# Editing a minibinder against a Rhodobacterales nucleotidyltransferase domain

An aspartate on one of the target's strands sits in crowded company: two lysines of the starting binder pair with it, while a binder aspartate brings a like charge close by. The target is a nucleotidyltransferase domain-containing protein from Rhodobacterales, and the 69-residue minibinder meets it with its first and third helices.

Target sequence: MRHIELPHEVQQLVELCKREMQATEVWLFGSRARGDHHEDSDYDLLAVVPDDAPADIDSPQAAFRLRRKSGAHADLLTARKTDFNEAKVVPTLFAHTIVTEGVRLDKGCPFTS

Starting binder: NPETRKDKLKFKIKQLLRLLREKAEEGNKKAAELAEILEEIPEEVKKLPPRVVEILFEIVDILMEIFAQ

Predicted starting complex, target first:
Amino acid sequence: MRHIELPHEVQQLVELCKREMQATEVWLFGSRARGDHHEDSDYDLLAVVPDDAPADIDSPQAAFRLRRKSGAHADLLTARKTDFNEAKVVPTLFAHTIVTEGVRLDKGCPFTS
Amino acid sequence: NPETRKDKLKFKIKQLLRLLREKAEEGNKKAAELAEILEEIPEEVKKLPPRVVEILFEIVDILMEIFAQ
């Protein structure tokens, strides 16, 4: 089990993804997940949303709005569940890289205070 | 990872195109022009030099800020 300490703003963004986008998975990927980041690196997040969620739930405006609400220095990407599940098992696709190097944040960390 | 970086850029450009097409349907002529210019870029990202990839990240972020409000 990997423990990653997150800024409050990033934790808030994860919760917003779950609550307002109906995200069932939120992945941290990129340099912050690999541990080769620098202090100013953004947090790269992917929110996986149900296929049957409303079409605008993961729109560019929705993603922009959630980032602004949280104040996080983050990039928020989205994918529908079936698309993500199909892509994550194909070694040349982005989703595979995300699940290989990434860390699930949607389960919550019971402690970091 | 340069391959992951290009994949991320491709995704972000596709999201910007989705937004620009929506704004074009609402009558925004500049959004329509930008959508036409950017339409082929996602499939060409693999061919781009890394410096161009980083410039595009910045441009895409700026355009998203302009049009997503």

Every structure and binding outcome here is computed rather than measured. Each candidate edits the working design, the best binder so far. Residues marked "target" are the target's; all others are the binder's.

## Phe11→Tyr

Is the Phe11→Tyr variant predicted to bind less well than the starting design?

Result: No, it binds better in the prediction. In helix 1, Phe11 rests against target strand residues Leu77 and Thr78. Tyrosine keeps the leucine contact and hydrogen-bonds to the threonine's backbone and side chain, which probably outweighs Arg18 losing its links to target Ala55 and Asp58. The edit is kept.

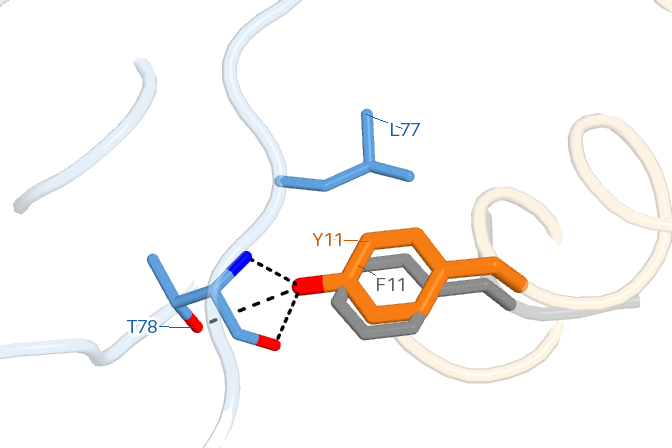
Phe11→Tyr, with the old side chain in gray, the new in orange, and target Leu77 and Thr78 in blue. The close-ups each come from a single predicted structure, whose polar contacts are dashed; the description keeps to bonds found in a majority of the models.

## Asn1→Asp and Lys8→Trp

Is binding expected to improve with Asn1→Asp and Lys8→Trp?

Result: No, it is predicted to be far worse. Asn1 only grazes target Arg34, but Lys8 forms salt bridges with target Asp44 and Asp75. The candidate has no reliable bound arrangement, so blaming tryptophan's bulk remains a guess.

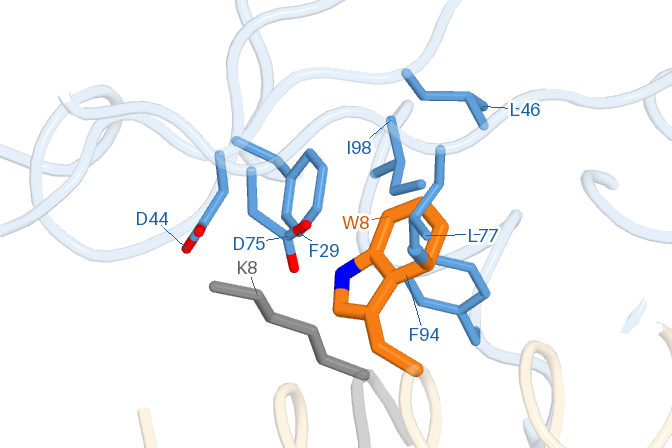
Lys8→Trp among target Phe29, Asp44, Asp75 and Phe94.

## Lys8→His and Gln15→Phe

Do Lys8→His and Gln15→Phe compromise predicted binding?

Result: They don't; they strengthen it. Position 8 trades its salt bridges for contact with target Phe29 and Phe94. Where Gln15 meets only target Pro60, Phe15 also reaches target Ala63, Leu77 and Thr78. The binder shifts, bringing Thr4 and Asp7 against the target's Thr92–Leu93 loop. Broader nonpolar packing may explain the gain, though neither edit can claim it alone. Both are kept.

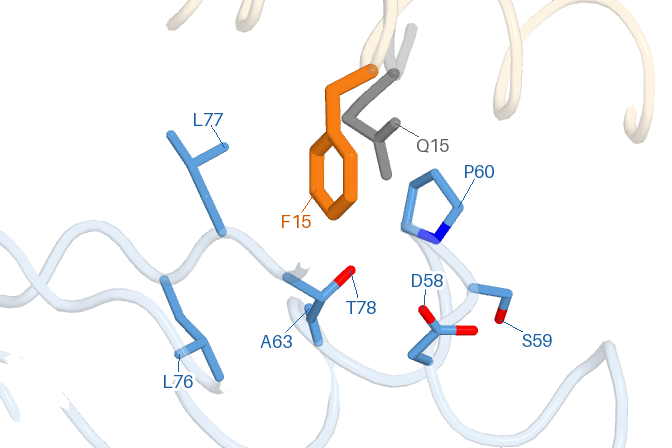
Gln15→Phe beside target Pro60, Ala63, Leu77 and Thr78.

## Met64→Lys and Ala68→Thr

Is a variant with Met64→Lys and Ala68→Thr likely to gain or lose affinity?

Result: It is predicted to lose affinity. In helix 3, Met64 skims target Pro60 and Phe64, whereas lysine pairs with target Asp75. Position 68 stays against target Phe64. However, His8, Lys12 and Phe15 each lose some packing, which the new salt bridge apparently cannot repay.

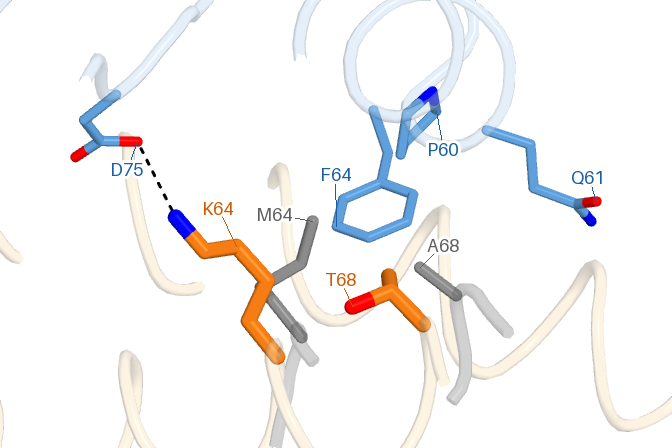
Met64→Lys and Ala68→Thr with target Pro60, Gln61, Phe64 and Asp75.

## Lys12→Glu and Phe67→Ile

Do Lys12→Glu and Phe67→Ile make a better or a worse binder?

Result: A far worse one, by prediction. In the working design, Lys12 pairs with target Asp75 and lies against target Leu77, while Phe67 hardly reaches target Gln61. The candidate yields no trustworthy pose, but repulsion between the new glutamate and that aspartate is a plausible cause.

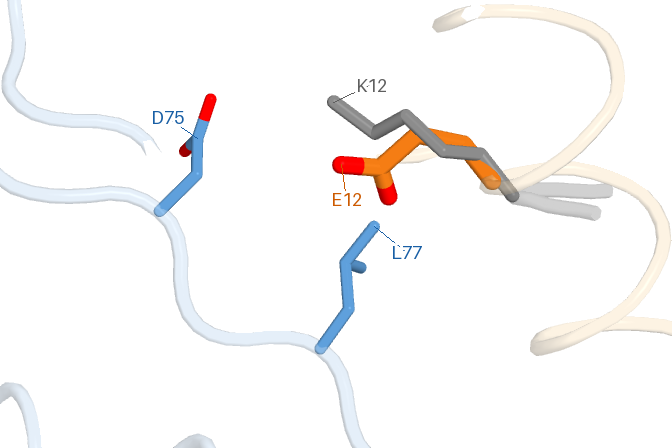
Lys12→Glu beside target Asp75 and Leu77.

## His8→Phe

Does the His8→Phe variant bind less well than the working design in the model?

Result: Yes, less well. Both rings contact target Phe29 and Phe94, though Lys12 now loses touch with target Leu77. The smaller, more polar histidine may fit better beside the target's acidic residues, but the contacts do not settle this.

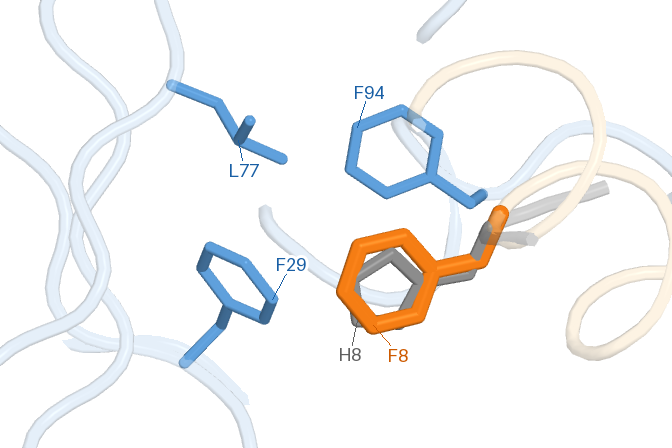
His8→Phe with target Phe29, Leu77 and Phe94.

## Glu3→Asp and Leu19→Met

Is modelled binding better with Glu3→Asp and Leu19→Met?

Result: No, far worse. Position 3 gives up a faint contact with target Thr92. Leu19 sits on target Pro60, and the longer methionine extends to target Gln61 as well. Meanwhile, Thr4 and Asp7 lose their packing on the target's Thr92–Leu93 loop. Helix 1 may be seated less well, through either edit.

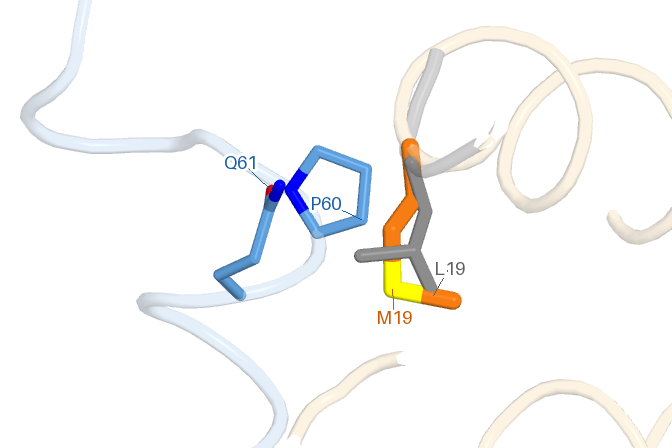
Leu19→Met against target Pro60 and Gln61.

## Tyr11→Phe

Does the reversal Tyr11→Phe compromise binding?

Result: No, predicted binding is intact. Removing the hydroxyl removes the hydrogen bond to the target's Thr78 backbone, but the ring keeps target Leu77 and Phe94 and adds target Leu46. Tyrosine's earlier advantage seems to depend on its surroundings, which have since changed. With nothing gained, Tyr11 stays.

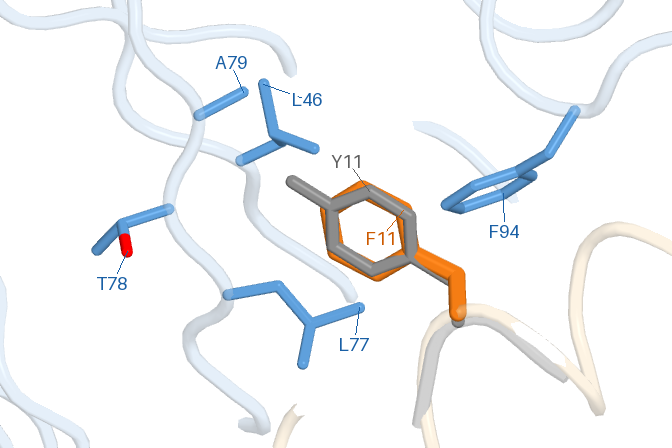
Tyr11→Phe among target Leu46, Leu77, Thr78 and Phe94.

## Thr4→Leu and Glu65→Asp

Should we expect affinity to rise or fall with Thr4→Leu and Glu65→Asp?

Result: It is expected to fall. Thr4 touches target Thr92 and Leu93 and hydrogen-bonds to target Thr97; leucine merely leans on the last. In helix 3, the shorter Asp65 preserves the salt bridge to target Arg67 but no longer reaches target Phe64. Either loss could matter.

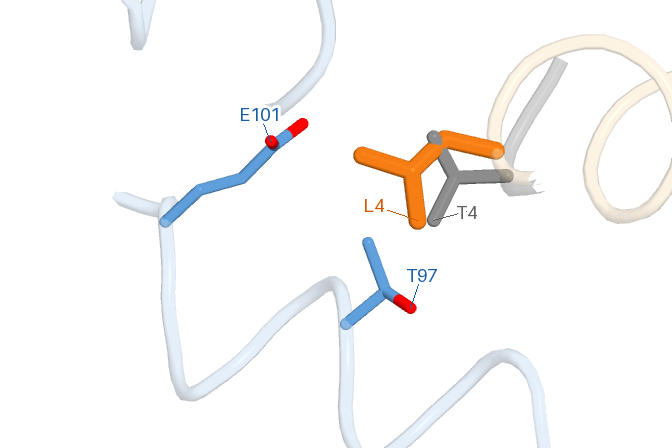
Thr4→Leu near target Thr97 and Glu101, with the old binder laid onto the new pose.

## His8→Val and Met64→Leu

Would His8→Val and Met64→Leu turn this into a better or a worse binder?

Result: A worse binder, as modelled. Valine retains target Phe94 but loses target Phe29, and Leu64 lacks even methionine's light contacts. A short, branched side chain at position 8 probably cannot span both target rings, although this pair does not isolate that effect.

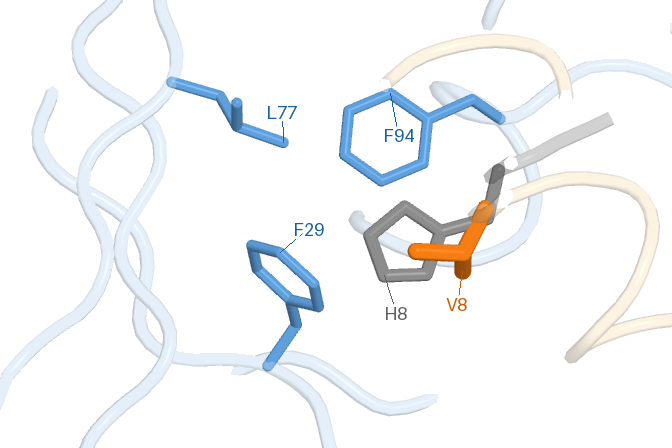
His8→Val with target Phe29, Leu77 and Phe94.

## Phe15→Gly and Leu19→Phe

With Phe15→Gly and Leu19→Phe, is the candidate predicted to bind less well than the working design?

Result: Yes, far less well. Glycine abandons Phe15's broad patch and only brushes target Pro60. Position 19 moves from that proline to target Gln61, and the binder shifts. Lost packing and glycine's tendency to loosen helices may both contribute, as may the ring at 19.

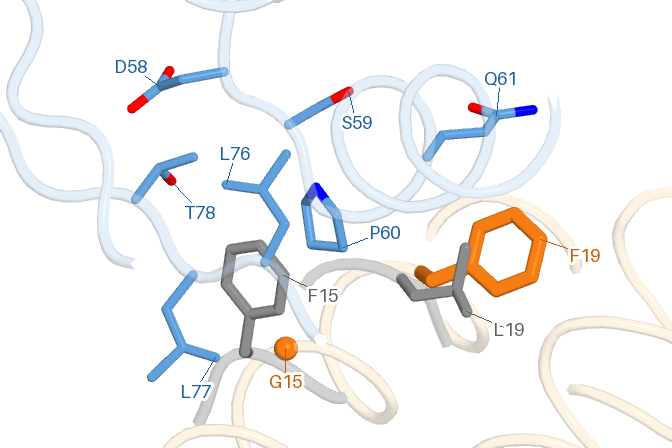
Phe15→Gly and Leu19→Phe with target Pro60, Gln61, Leu77 and Thr78.

## Lys12→Arg and Leu19→Phe

Does the binder do better with Lys12→Arg and Leu19→Phe?

Result: No, computed binding is far worse. Arginine preserves lysine's contacts with target Asp75 and Leu77. Phe19 adds target Gln61 to its proline contact, while Lys23 loses its hydrogen bond to that glutamine and Phe15 leaves target Ala63. This suggests crowding at 19, without clearing arginine.

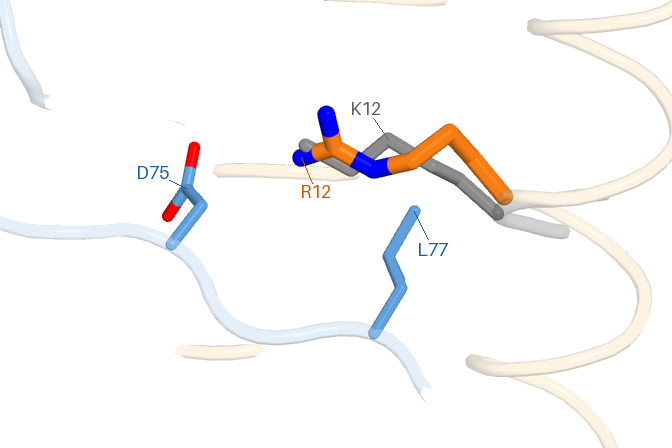
Lys12→Arg beside target Asp75 and Leu77.

## Thr4→Asn and Asp7→Asn

Do Thr4→Asn and Asp7→Asn weaken binding?

Result: No, it is predicted to hold. Asn4 hydrogen-bonds to target Thr97, as threonine does. Position 7 stays against target Phe94 while its hydrogen bond moves from that residue's backbone to the backbone of target Thr92. This end of helix 1 appears to accept alternative polar groups. Neither edit is kept.

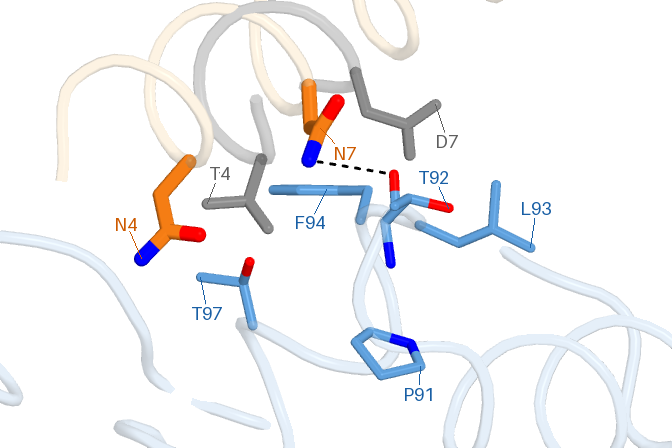
Thr4→Asn and Asp7→Asn along target Thr92, Leu93, Phe94 and Thr97.

## Leu19→His

Is the Leu19→His variant likely to gain or lose affinity?

Result: It is predicted to lose a great deal. Like methionine, histidine touches target Gln61 as well as target Pro60, and Thr4 and Asp7 lose contacts farther along the helix. This edit isolates position 19, suggesting that leucine's compact, nonpolar shape suits the proline better than longer or ring-shaped replacements.

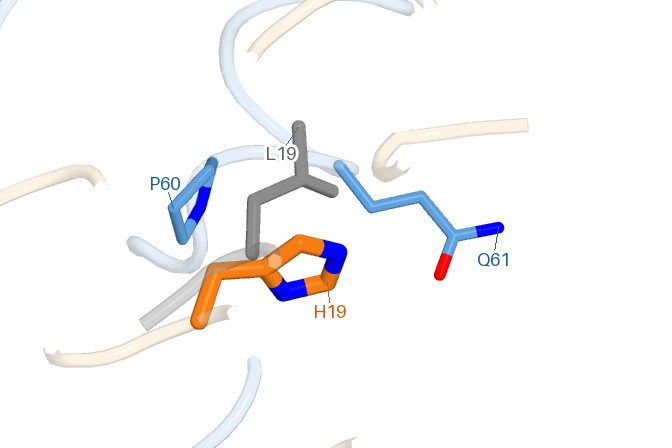
Leu19→His against target Pro60 and Gln61.

## Glu22→Arg and Phe67→Trp

Do Glu22→Arg and Phe67→Trp give a better or a worse binder?

Result: Neither; predicted binding stays comparable. Glu22 only skirts target residues 59–61, whereas arginine finds a salt bridge with target Asp56. Trp67 makes no lasting target contact. A peripheral charge pair may add little because water competes for it. The working design is unchanged.

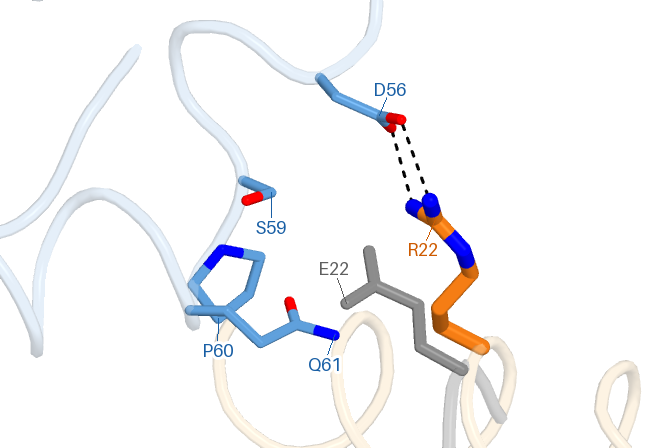
Glu22→Arg near target Asp56, Ser59, Pro60 and Gln61.

## Asp7→Leu and Lys46→Pro

Is a variant with Asp7→Leu and Lys46→Pro expected to bind less well than the working design?

Result: No, it is expected to bind better. Asp7 contacts target Leu93 and Phe94 and hydrogen-bonds to the latter's backbone; leucine instead nestles against target Thr92 and Phe94. Tyr11 gains target Leu46, and Arg18 bonds to the target's Asp58 backbone. Covering this loop may cost less with an uncharged side chain. Position 46, in helix 2, has no stable target contact either way, but proline could act through the fold. Both edits are kept.

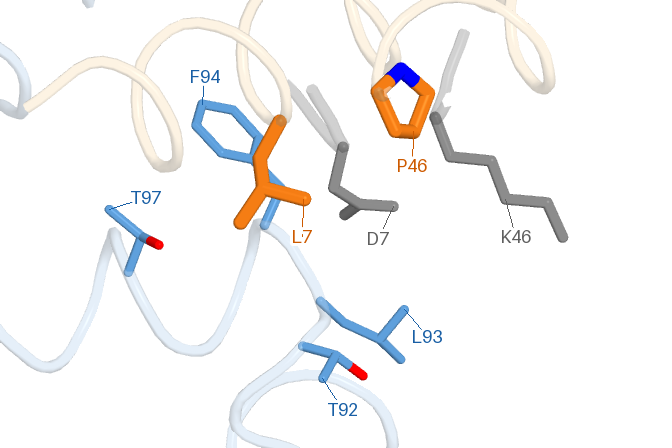
Asp7→Leu and Lys46→Pro, with target Thr92, Leu93, Phe94 and Thr97.

## Ile13→Leu and Ala32→Lys

Does predicted binding improve with Ile13→Leu and Ala32→Lys?

Result: No, it is about the same. Neither position 13 in helix 1 nor position 32 in helix 2 consistently touches the target, before or after, which probably explains the indifference. Neither edit is kept.

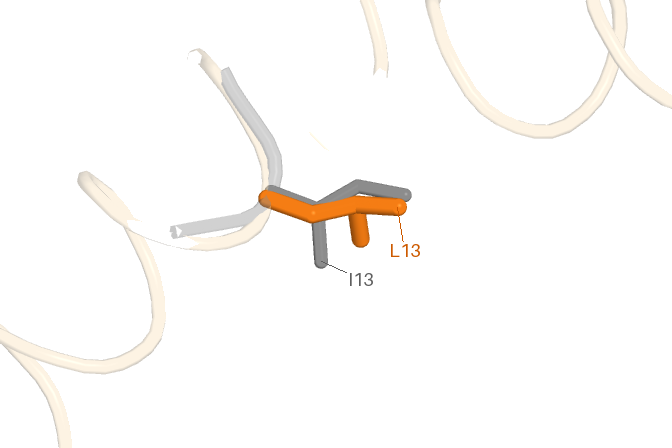
Ile13→Leu, with no target residue close enough to draw.

## Lys12→Gln and Lys23→Phe

Do Lys12→Gln and Lys23→Phe compromise binding?

Result: Yes, predicted binding is severely compromised. Neutral Gln12 loses the salt bridge to target Asp75 and scarcely reaches target Leu77. Phe23 cannot replace lysine's hydrogen bond to target Gln61, and Glu65 and Ala68 also lose polar links. Either lysine could account for the drop.

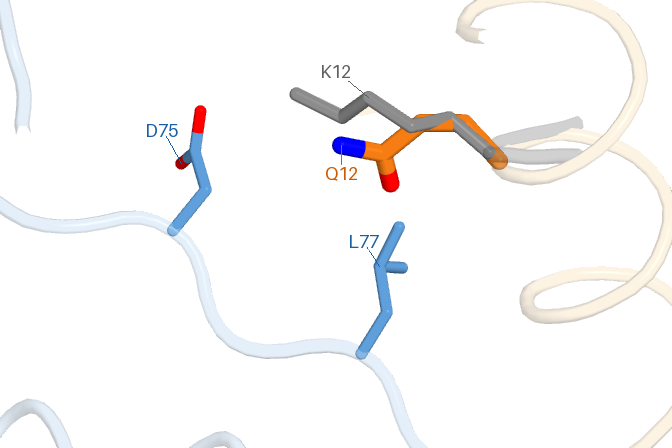
Lys12→Gln beside target Asp75 and Leu77.

## The final design

The best design carries Asp7→Leu, Lys8→His, Phe11→Tyr, Gln15→Phe and Lys46→Pro. It is predicted to bind far better than the start, with a confidently modelled interface.

Final sequence: NPETRKLHLKYKIKFLLRLLREKAEEGNKKAAELAEILEEIPEEVPKLPPRVVEILFEIVDILMEIFAQ

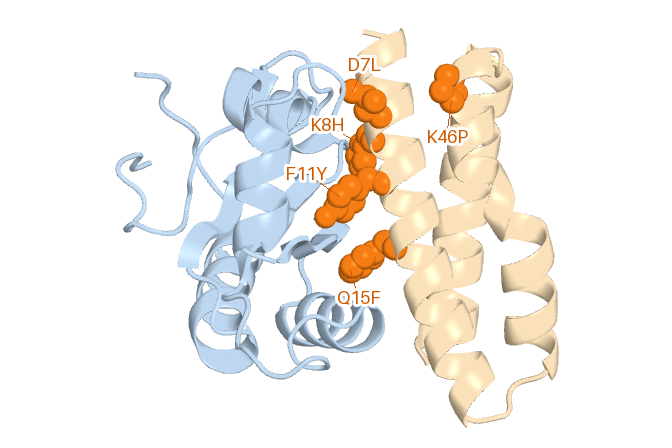
The whole final complex, with the target in pale blue, the binder in pale orange, and side chains that differ from the start as orange spheres.

## What this target wants

The predictions favor an interface carried by helix 1 and its row of rings: His8 against target Phe29 and Phe94, tyrosine or phenylalanine at 11 over target Leu46 and Leu77, and Phe15 spanning target Pro60, Ala63, Leu77 and Thr78. Alongside, they favor Lys12 paired with target Asp75, Leu19 on target Pro60, a small polar residue at 4, and Leu7 against target Phe94, though Leu7 is tested only together with Pro46.

At the rim, Arg18 pairs with target Asp58, Lys23 bonds to target Gln61, and Glu65 pairs with target Arg67 while joining Ala68 against target Phe64.

The clearest things to avoid, from single edits, are histidine at 19 and phenylalanine at 8. Paired edits also argue, less directly, against methionine or phenylalanine at 19, tryptophan or valine at 8, glycine at 15, and removing the positive charge at 12. In these predictions, an extra salt bridge is no guarantee of a gain, and a close fit along helix 1 appears to matter more.